# Nanobody swaps against an AsnC/Lrp ligand binding domain

The target is an AsnC/Lrp ligand binding domain-containing transcription regulator from unclassified Candidatus Altiarchaeales.

Target sequence: MAKAYLEIDVIAGKEKEVRDALMEINGVKSANLISGQHDVLAVVKGESYEAISESVLGEIGMVKGIKKTTTNFVFD

Starting nanobody, numbered sequentially: QVQLVESGGGSVQAGGSLRLSCAASGNTSSISLMGWFRQGPGKEREGVASIRIRRGPTYYTDSVKGRFTISQDNAKNTIYLQMNSLKPEDTAMYFCAGIKSSHGGGFAIGNIAYWGRGTQVTVSS

Here is the predicted structure of the unmutated complex.
Amino acid sequence: MAKAYLEIDVIAGKEKEVRDALMEINGVKSANLISGQHDVLAVVKGESYEAISESVLGEIGMVKGIKKTTTNFVFD
Amino acid sequence: QVQLVESGGGSVQAGGSLRLSCAASGNTSSISLMGWFRQGPGKEREGVASIRIRRGPTYYTDSVKGRFTISQDNAKNTIYLQMNSLKPEDTAMYFCAGIKSSHGGGFAIGNIAYWGRGTQVTVSS
């Protein structure tokens, strides 16, 4: 199983809606509101890094309220 | 460095079809994913469809699945959006968009490196 952290910027006021929508997606293991430079941090698992990339481009990337996503693949 | 030029917009009655084109020029080898956003009157710009260049996987927002088809002609550095069964709510300015990296983020407005000028699609009831 491959793993990634998604740092997510959202439209102001949509933080909870985006977090909740992300939790509905298969492969998203957690999504939390965070302080600092980004609004939401999600943990994503998939069969491969390519599978995670497909989910980020498709299901995750199309969630309404997201302004920007940054994928950090986990190699350990 | 990269220019995206849309064409194929116009007016059509509900139930009709249109085909949009987006030609890329310049340093097109740096583009890993292309697709379409749209913005209706008084609405936020939203993602519609995207395609991974050369590899081919396609992605769609729920409201257009089954009606719209994105495709590519890599020899011409062009993507297409075939829009069938058009509805008045599809009325919008349609923008071509491109991303430099398929691994760096999703098809979200803040990840887009290149934008076209837009082409208008108007669907009358």
């Amino acid at each position: 199983m491959a793993k990634a952290y998604l740092e997510i910027d959202v439209i102001a006021g949509k933080e909870k809606e985006v977090r909740d929508a992300l939790m509905e997606i298969n492969g998203v293991k957690s999504a939390n509101l965070i302080s600092g430079q980004h609004d939401v941090l999600a943990v994503v698992k998939g069969e491969s890094y390519e599978a995670i990339s497909e989910s980020v481009l498709g299901e995750i990337g199309m969630v309404k309220g997201i302004k920007k996503t940054t994928t950090n693949f986990v190699f350990d | 460095q990269v220019q995206l030029v849309e064409s194929g917009g116009g007016s059509v009655q509900a139930g009709g079809s249109l085909r949009l084109s987006c030609a890329a020029s310049g340093n097109t080898s740096s583009i890993s994913l292309m697709g379409w956003f749209r913005q209706g009157p008084g609405k936020e710009r939203e993602g519609v469809a995207s395609i991974r260049i050369r590899r081919g996987p396609t992605y769609y927002t729920d409201s257009v699945k089954g009606r719209f088809t994105i495709s590519q002609d890599n020899a011409k550095n062009t993507i297409y959006l075939q829009m069938n069964s058009l509805k008045p709510e599809d009325t919008a300015m349609y923008f071509c968009a491109g991303i430099k990296s398929s691994h760096g983020g999703g098809f979200a407005i803040g990840n887009i490196a290149y934008w076209g000028r837009g082409t208008q699609v108007t669907v009358s009831s």

All structures and binding changes here are computed, and none is confirmed by measurement.

## 1. H103Y + N111E

In the binder's CDR3, H103 hydrogen-bonds to target S53, while N111 rests against target K68 and hydrogen-bonds to T69. After these swaps, the binder is predicted to bind more loosely. The mutant has no reliable pose, so the cause is uncertain, though glutamate lacks asparagine's ability to donate a side-chain hydrogen bond.

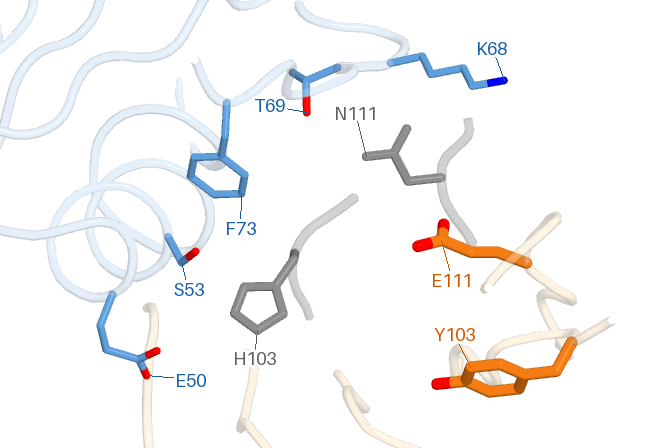
H103Y + N111E laid onto the earlier pose near target S53, K68 and T69, with old side chains gray, new ones orange and target residues blue. Each close-up shows one of several predicted models, with close polar atoms joined by dashes; the discussion ignores those that don't recur across predictions.

## 2. P57N + G105F

Binder P57 (CDR2) only grazes target E54, and G105 (CDR3) skims target V56, L57, T69 and T71. The predicted hold on the target tightens, making this mutant the incumbent. N57 hydrogen-bonds to target E54. F105 lies against target S53 and L57, and its backbone bonds to T69. The amide suits an acidic partner and the ring probably fills space glycine left empty, so either may contribute.

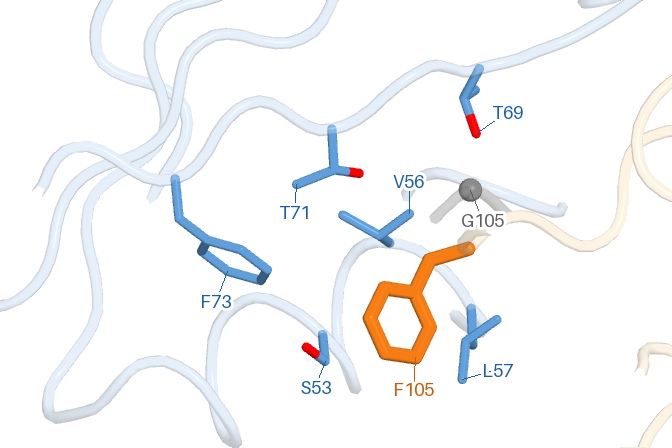
G105F among target S53, L57, T69 and F73.

## 3. Y59V + N111H

Binder Y59 (CDR2) covers target L57 and G58, and N111 meets target K68 and the T69 backbone. This mutant is predicted to bind far more weakly than the incumbent. Its placement is uncertain. Valine may be too short to reach the helix, or histidine may fit poorly beside the strand.

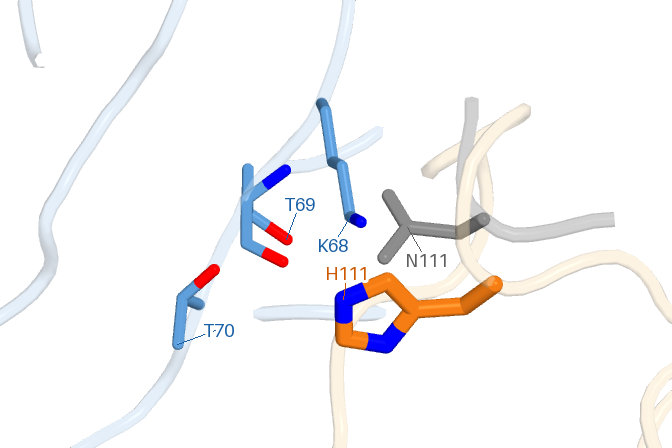
N111H laid onto the earlier pose beside target K68, T69 and T70.

## 4. F107H + N111A

Binder F107 (CDR3) brushes target L57, G61 and M62, while N111 bonds to the target's T69 backbone. The predicted effect is much weaker binding. No dependable pose emerges. Alanine cannot make a side-chain hydrogen bond, and histidine brings polarity to a greasy patch, so both are suspects.

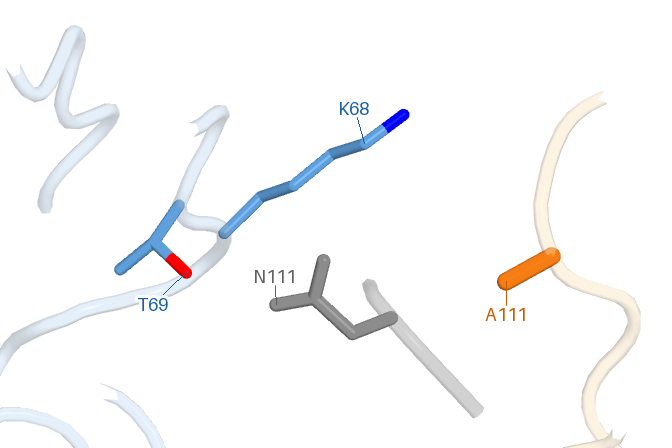
N111A laid onto the earlier pose beside target K68 and T69.

## 5. Y59F + F107Y

Binder Y59 sits on target L57 and G58, with F107 lightly touching target L57, G61 and M62. Predicted binding deteriorates sharply versus the incumbent. The swaps merely remove one hydroxyl and add another, yet the model cannot place the mutant with confidence. A hydroxyl at 107 may be unwelcome near target M62, but the effects are not separated.

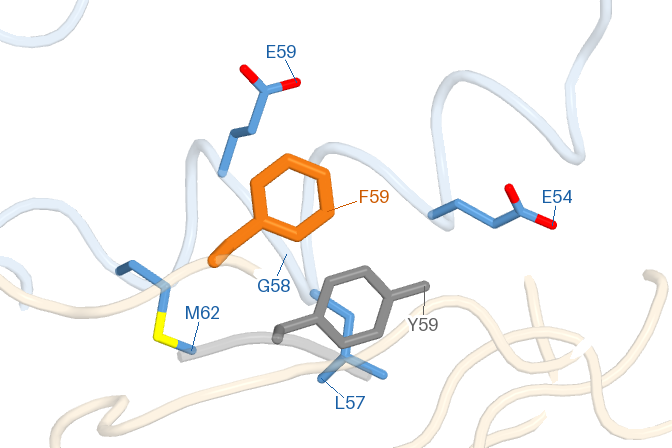
Y59F near target E54, L57, G58 and M62.

## 6. F107M + N111Y

Binder F107 borders target M62, and N111 contacts target K68 and T69. The expected consequence is greatly weakened binding. No pose is trustworthy. Methionine stays hydrophobic but gives up the flat ring, and tyrosine may be too large to replace asparagine against the strand.

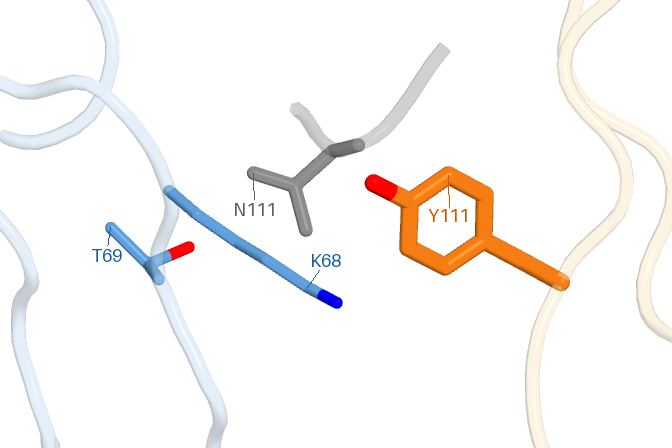
N111Y laid onto the earlier pose beside target K68 and T69.

## 7. F107V + G110Q

Binder F107 grazes the target helix, while G110 (CDR3) makes a backbone-to-backbone hydrogen bond with target K67. After these swaps, the binder is expected to bind far more loosely. With the pose unresolved, valine's shorter reach and a disturbed backbone pairing are both plausible causes.

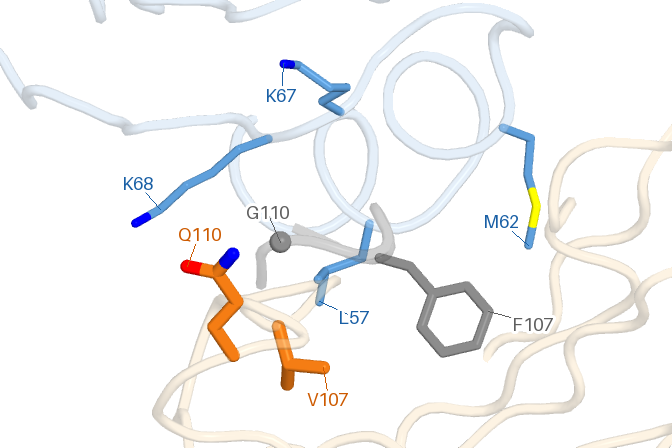
F107V + G110Q laid onto the earlier pose near target L57, M62, K67 and K68.

## 8. R55S + Y59F

Binder R55 (CDR2) forms a salt bridge with target E50, and Y59 lies over target L57 and G58. The modelled hold gets tighter, and this mutant becomes the incumbent.

Binder S55 hydrogen-bonds to target E54, and F59 shifts onto target S55, G58, E59 and M62. Binder R52 trades its salt bridges to target E50 and E54 for a hydrogen bond to the S53 backbone, N57 bonds to the target's E54 backbone, and binder L33 leaves target L57. CDR2 appears to reseat on the helix. Since Y59F also appears in mutant 5, either F107Y causes that loss or F59 needs serine at binder position 55.

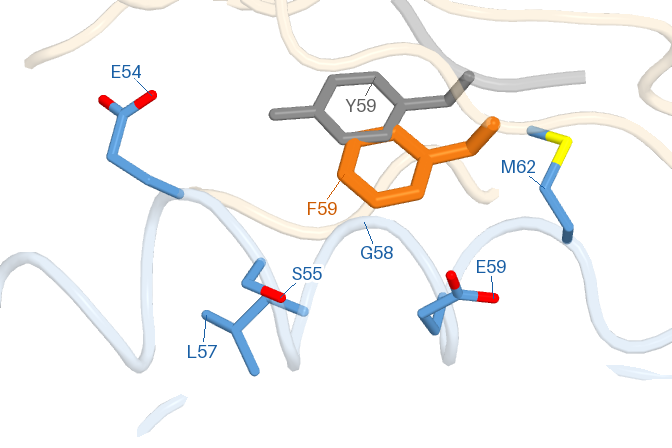
Y59F beside target S55, G58, E59 and M62.

## 9. F59W + G110S

Binder F59 rests on target S55, G58, E59 and M62, and G110 pairs with the target's K67 backbone. This mutant is expected to bind much more weakly than the incumbent. It has no convincing pose. Tryptophan may be too bulky for this stretch of helix, though serine could share the blame.

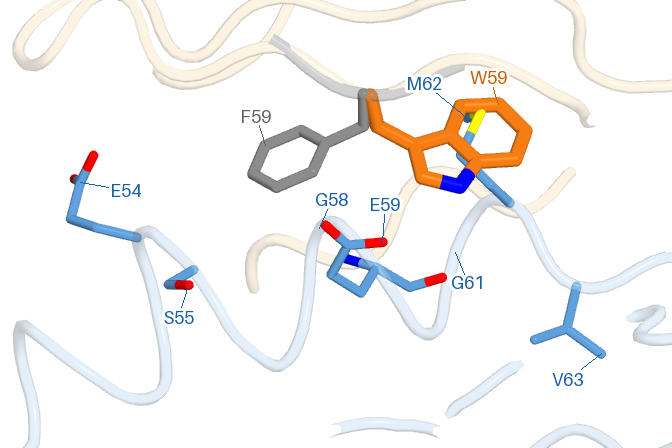
F59W laid onto the earlier pose near target S55, G58, E59 and M62.

## 10. I99V + A113S

Binder I99 and A113, at opposite ends of CDR3, make no lasting contact with the target. The computed effect is stronger binding, and both swaps carry forward. Neither new residue engages the target, but binder A108 now nestles against target I66 and K67, suggesting a subtle change in how the loop sits.

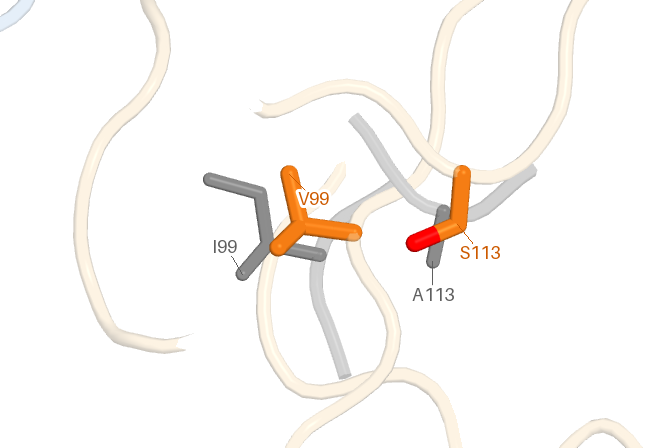
I99V + A113S, with no target residue close enough to draw.

## 11. S101K + H103D

In the incumbent, neither S101 nor H103 of CDR3 touches the target consistently. Predicted binding improves, so this mutant takes over. K101 and D103 also stay clear of the target, and the contacts do not explain the gain.

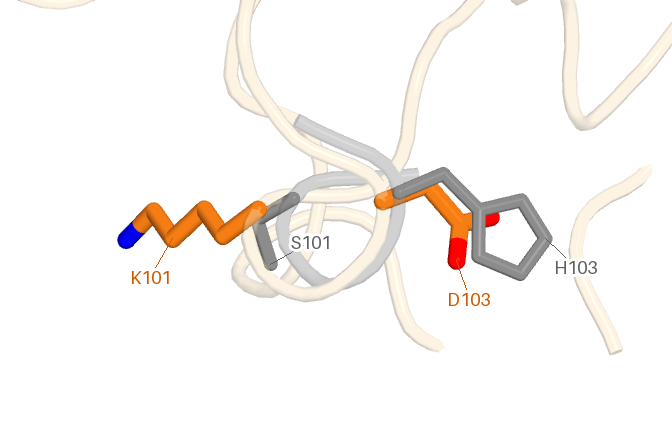
S101K + H103D, with no target residue close enough to draw.

## 12. K100R + F107L

Binder K100 (CDR3) has no stable target contact, while F107 now leans on target M62. The predicted consequence is weakened binding. L107 still reaches M62, but binder R52 exchanges its bonds to the target's S53 and L57 backbone for a salt bridge with E54, and binder S55 loses its backbone bond to E54. The smaller side chain at 107 may let the interface shift.

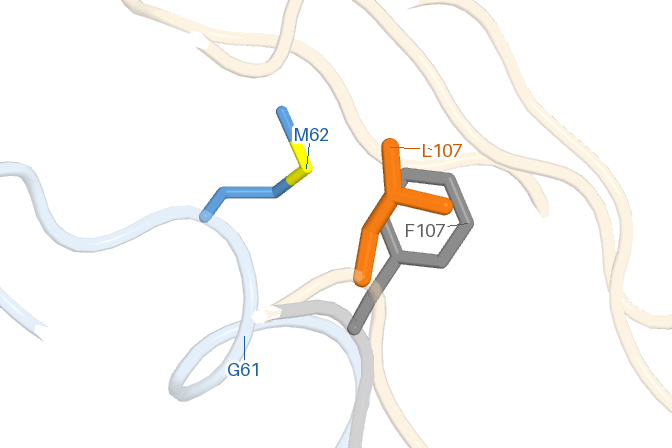
F107L beside target G61 and M62.

## 13. S29D + F107L

Binder S29 (CDR1) is off the interface, and F107 contacts target M62. After these swaps, the binder is predicted to bind far more loosely. D29 stays clear and L107 keeps M62, but binder A108 leaves target I66 and K67, and R52 loses its bond to the target's L57 backbone. Suspicion falls on F107L, shared with the previous mutant.

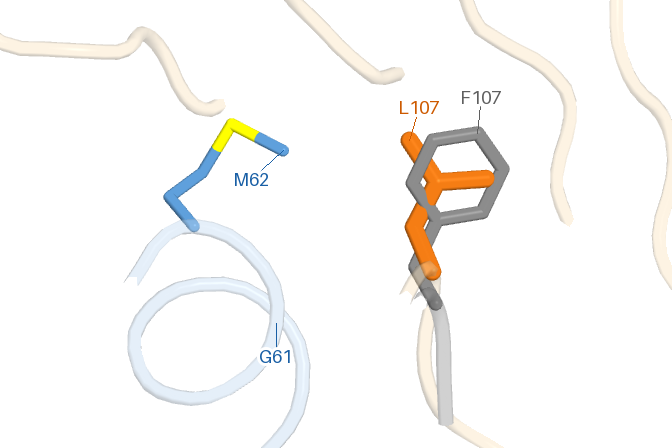
F107L next to target G61 and M62.

## 14. S29D + K100R

Neither binder S29 nor K100 holds a steady target contact. The predicted hold is neither tighter nor looser, and the incumbent stays. The new residues also remain off the interface. Their joint neutrality points to F107L as the main liability in mutants 12 and 13, perhaps because leucine supports the loop less well than a ring.

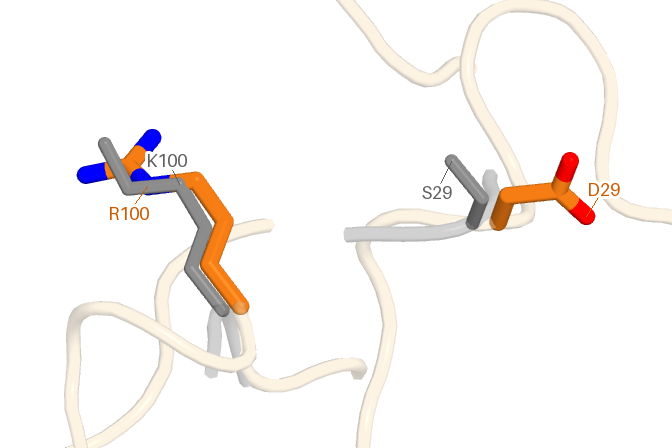
S29D + K100R, with no target residue close enough to draw.

## 15. S50L + F59Y

Binder S50 (CDR2) just brushes target M62, and F59 covers target S55, G58 and E59. This mutant is predicted to bind more weakly than the incumbent. L50 meets target L57, while Y59 returns to L57 and hydrogen-bonds to target E54. Binder L33 regains target L57, and R52 exchanges its bonds to the target backbone for salt bridges to E50 and E54. This resembles the arrangement before mutant 8, which apparently fits less well despite its charge pairs.

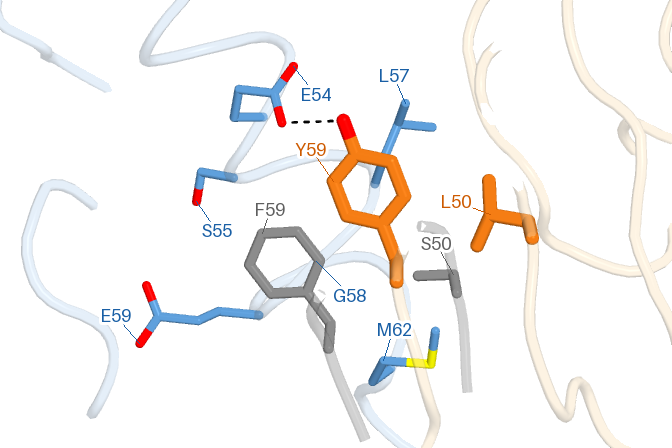
S50L + F59Y near target E54, L57, G58 and M62.

## 16. F105Y + G110N

Binder F105 lies against target S53, L57 and F73, and G110 pairs with the target's K67 backbone. The expected effect is that binding remains about the same, so the incumbent stays. Y105 keeps the same partners, and N110 keeps the backbone bond while adding contact with target K68. Binder R52 loses its bond to the target's S53 backbone. Glycine therefore seems dispensable at 110, at least when asparagine replaces it.

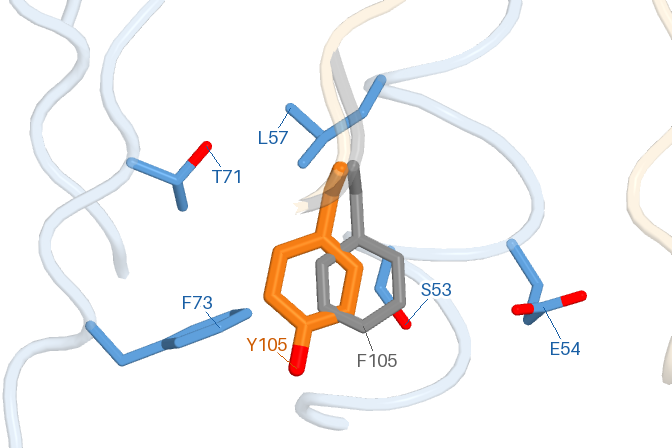
F105Y among target S53, L57, T71 and F73.

## The resulting design

The best design is mutant 11, predicted to bind far better than the start. It carries R55S + P57N + Y59F + I99V + S101K + H103D + G105F + A113S.

Final sequence: QVQLVESGGGSVQAGGSLRLSCAASGNTSSISLMGWFRQGPGKEREGVASIRIRSGNTFYTDSVKGRFTISQDNAKNTIYLQMNSLKPEDTAMYFCAGVKKSDGFGFAIGNISYWGRGTQVTVSS

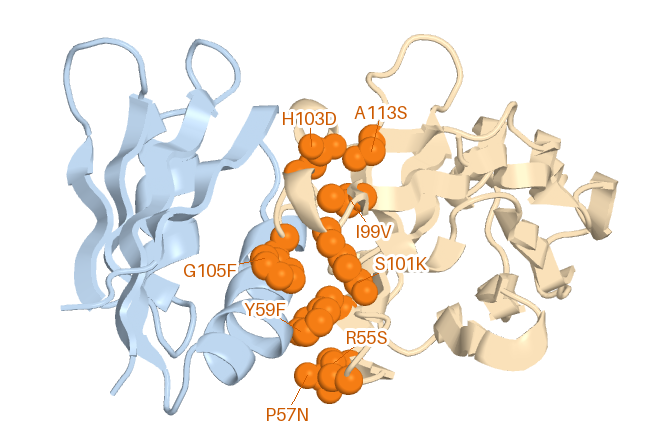
The final complex, with the target pale blue, the binder pale orange and side chains changed from the start as orange spheres.

## What this target wants

Along the target helix, the predictions favor hydrogen bonds from binder S55 and N57 to E54, and from R52 to the S53 and L57 backbone. Binder R54 keeps a salt bridge with target E50, but designs with more salt bridges do not necessarily fare better.

They also favor aromatic rings: phenylalanine at binder 59 over target G58, phenylalanine or tyrosine at 105 against target S53, L57 and F73, and phenylalanine at 107 on target M62. At the target strand, binder A108 and I109 lie against K67, position 110 pairs with its backbone, and N111 bonds to T69.

The predictions argue against replacing F107 or N111, or putting valine or tryptophan at 59. Because every swap comes in a pair, these warnings are inferences, and the case against F107L is the best supported.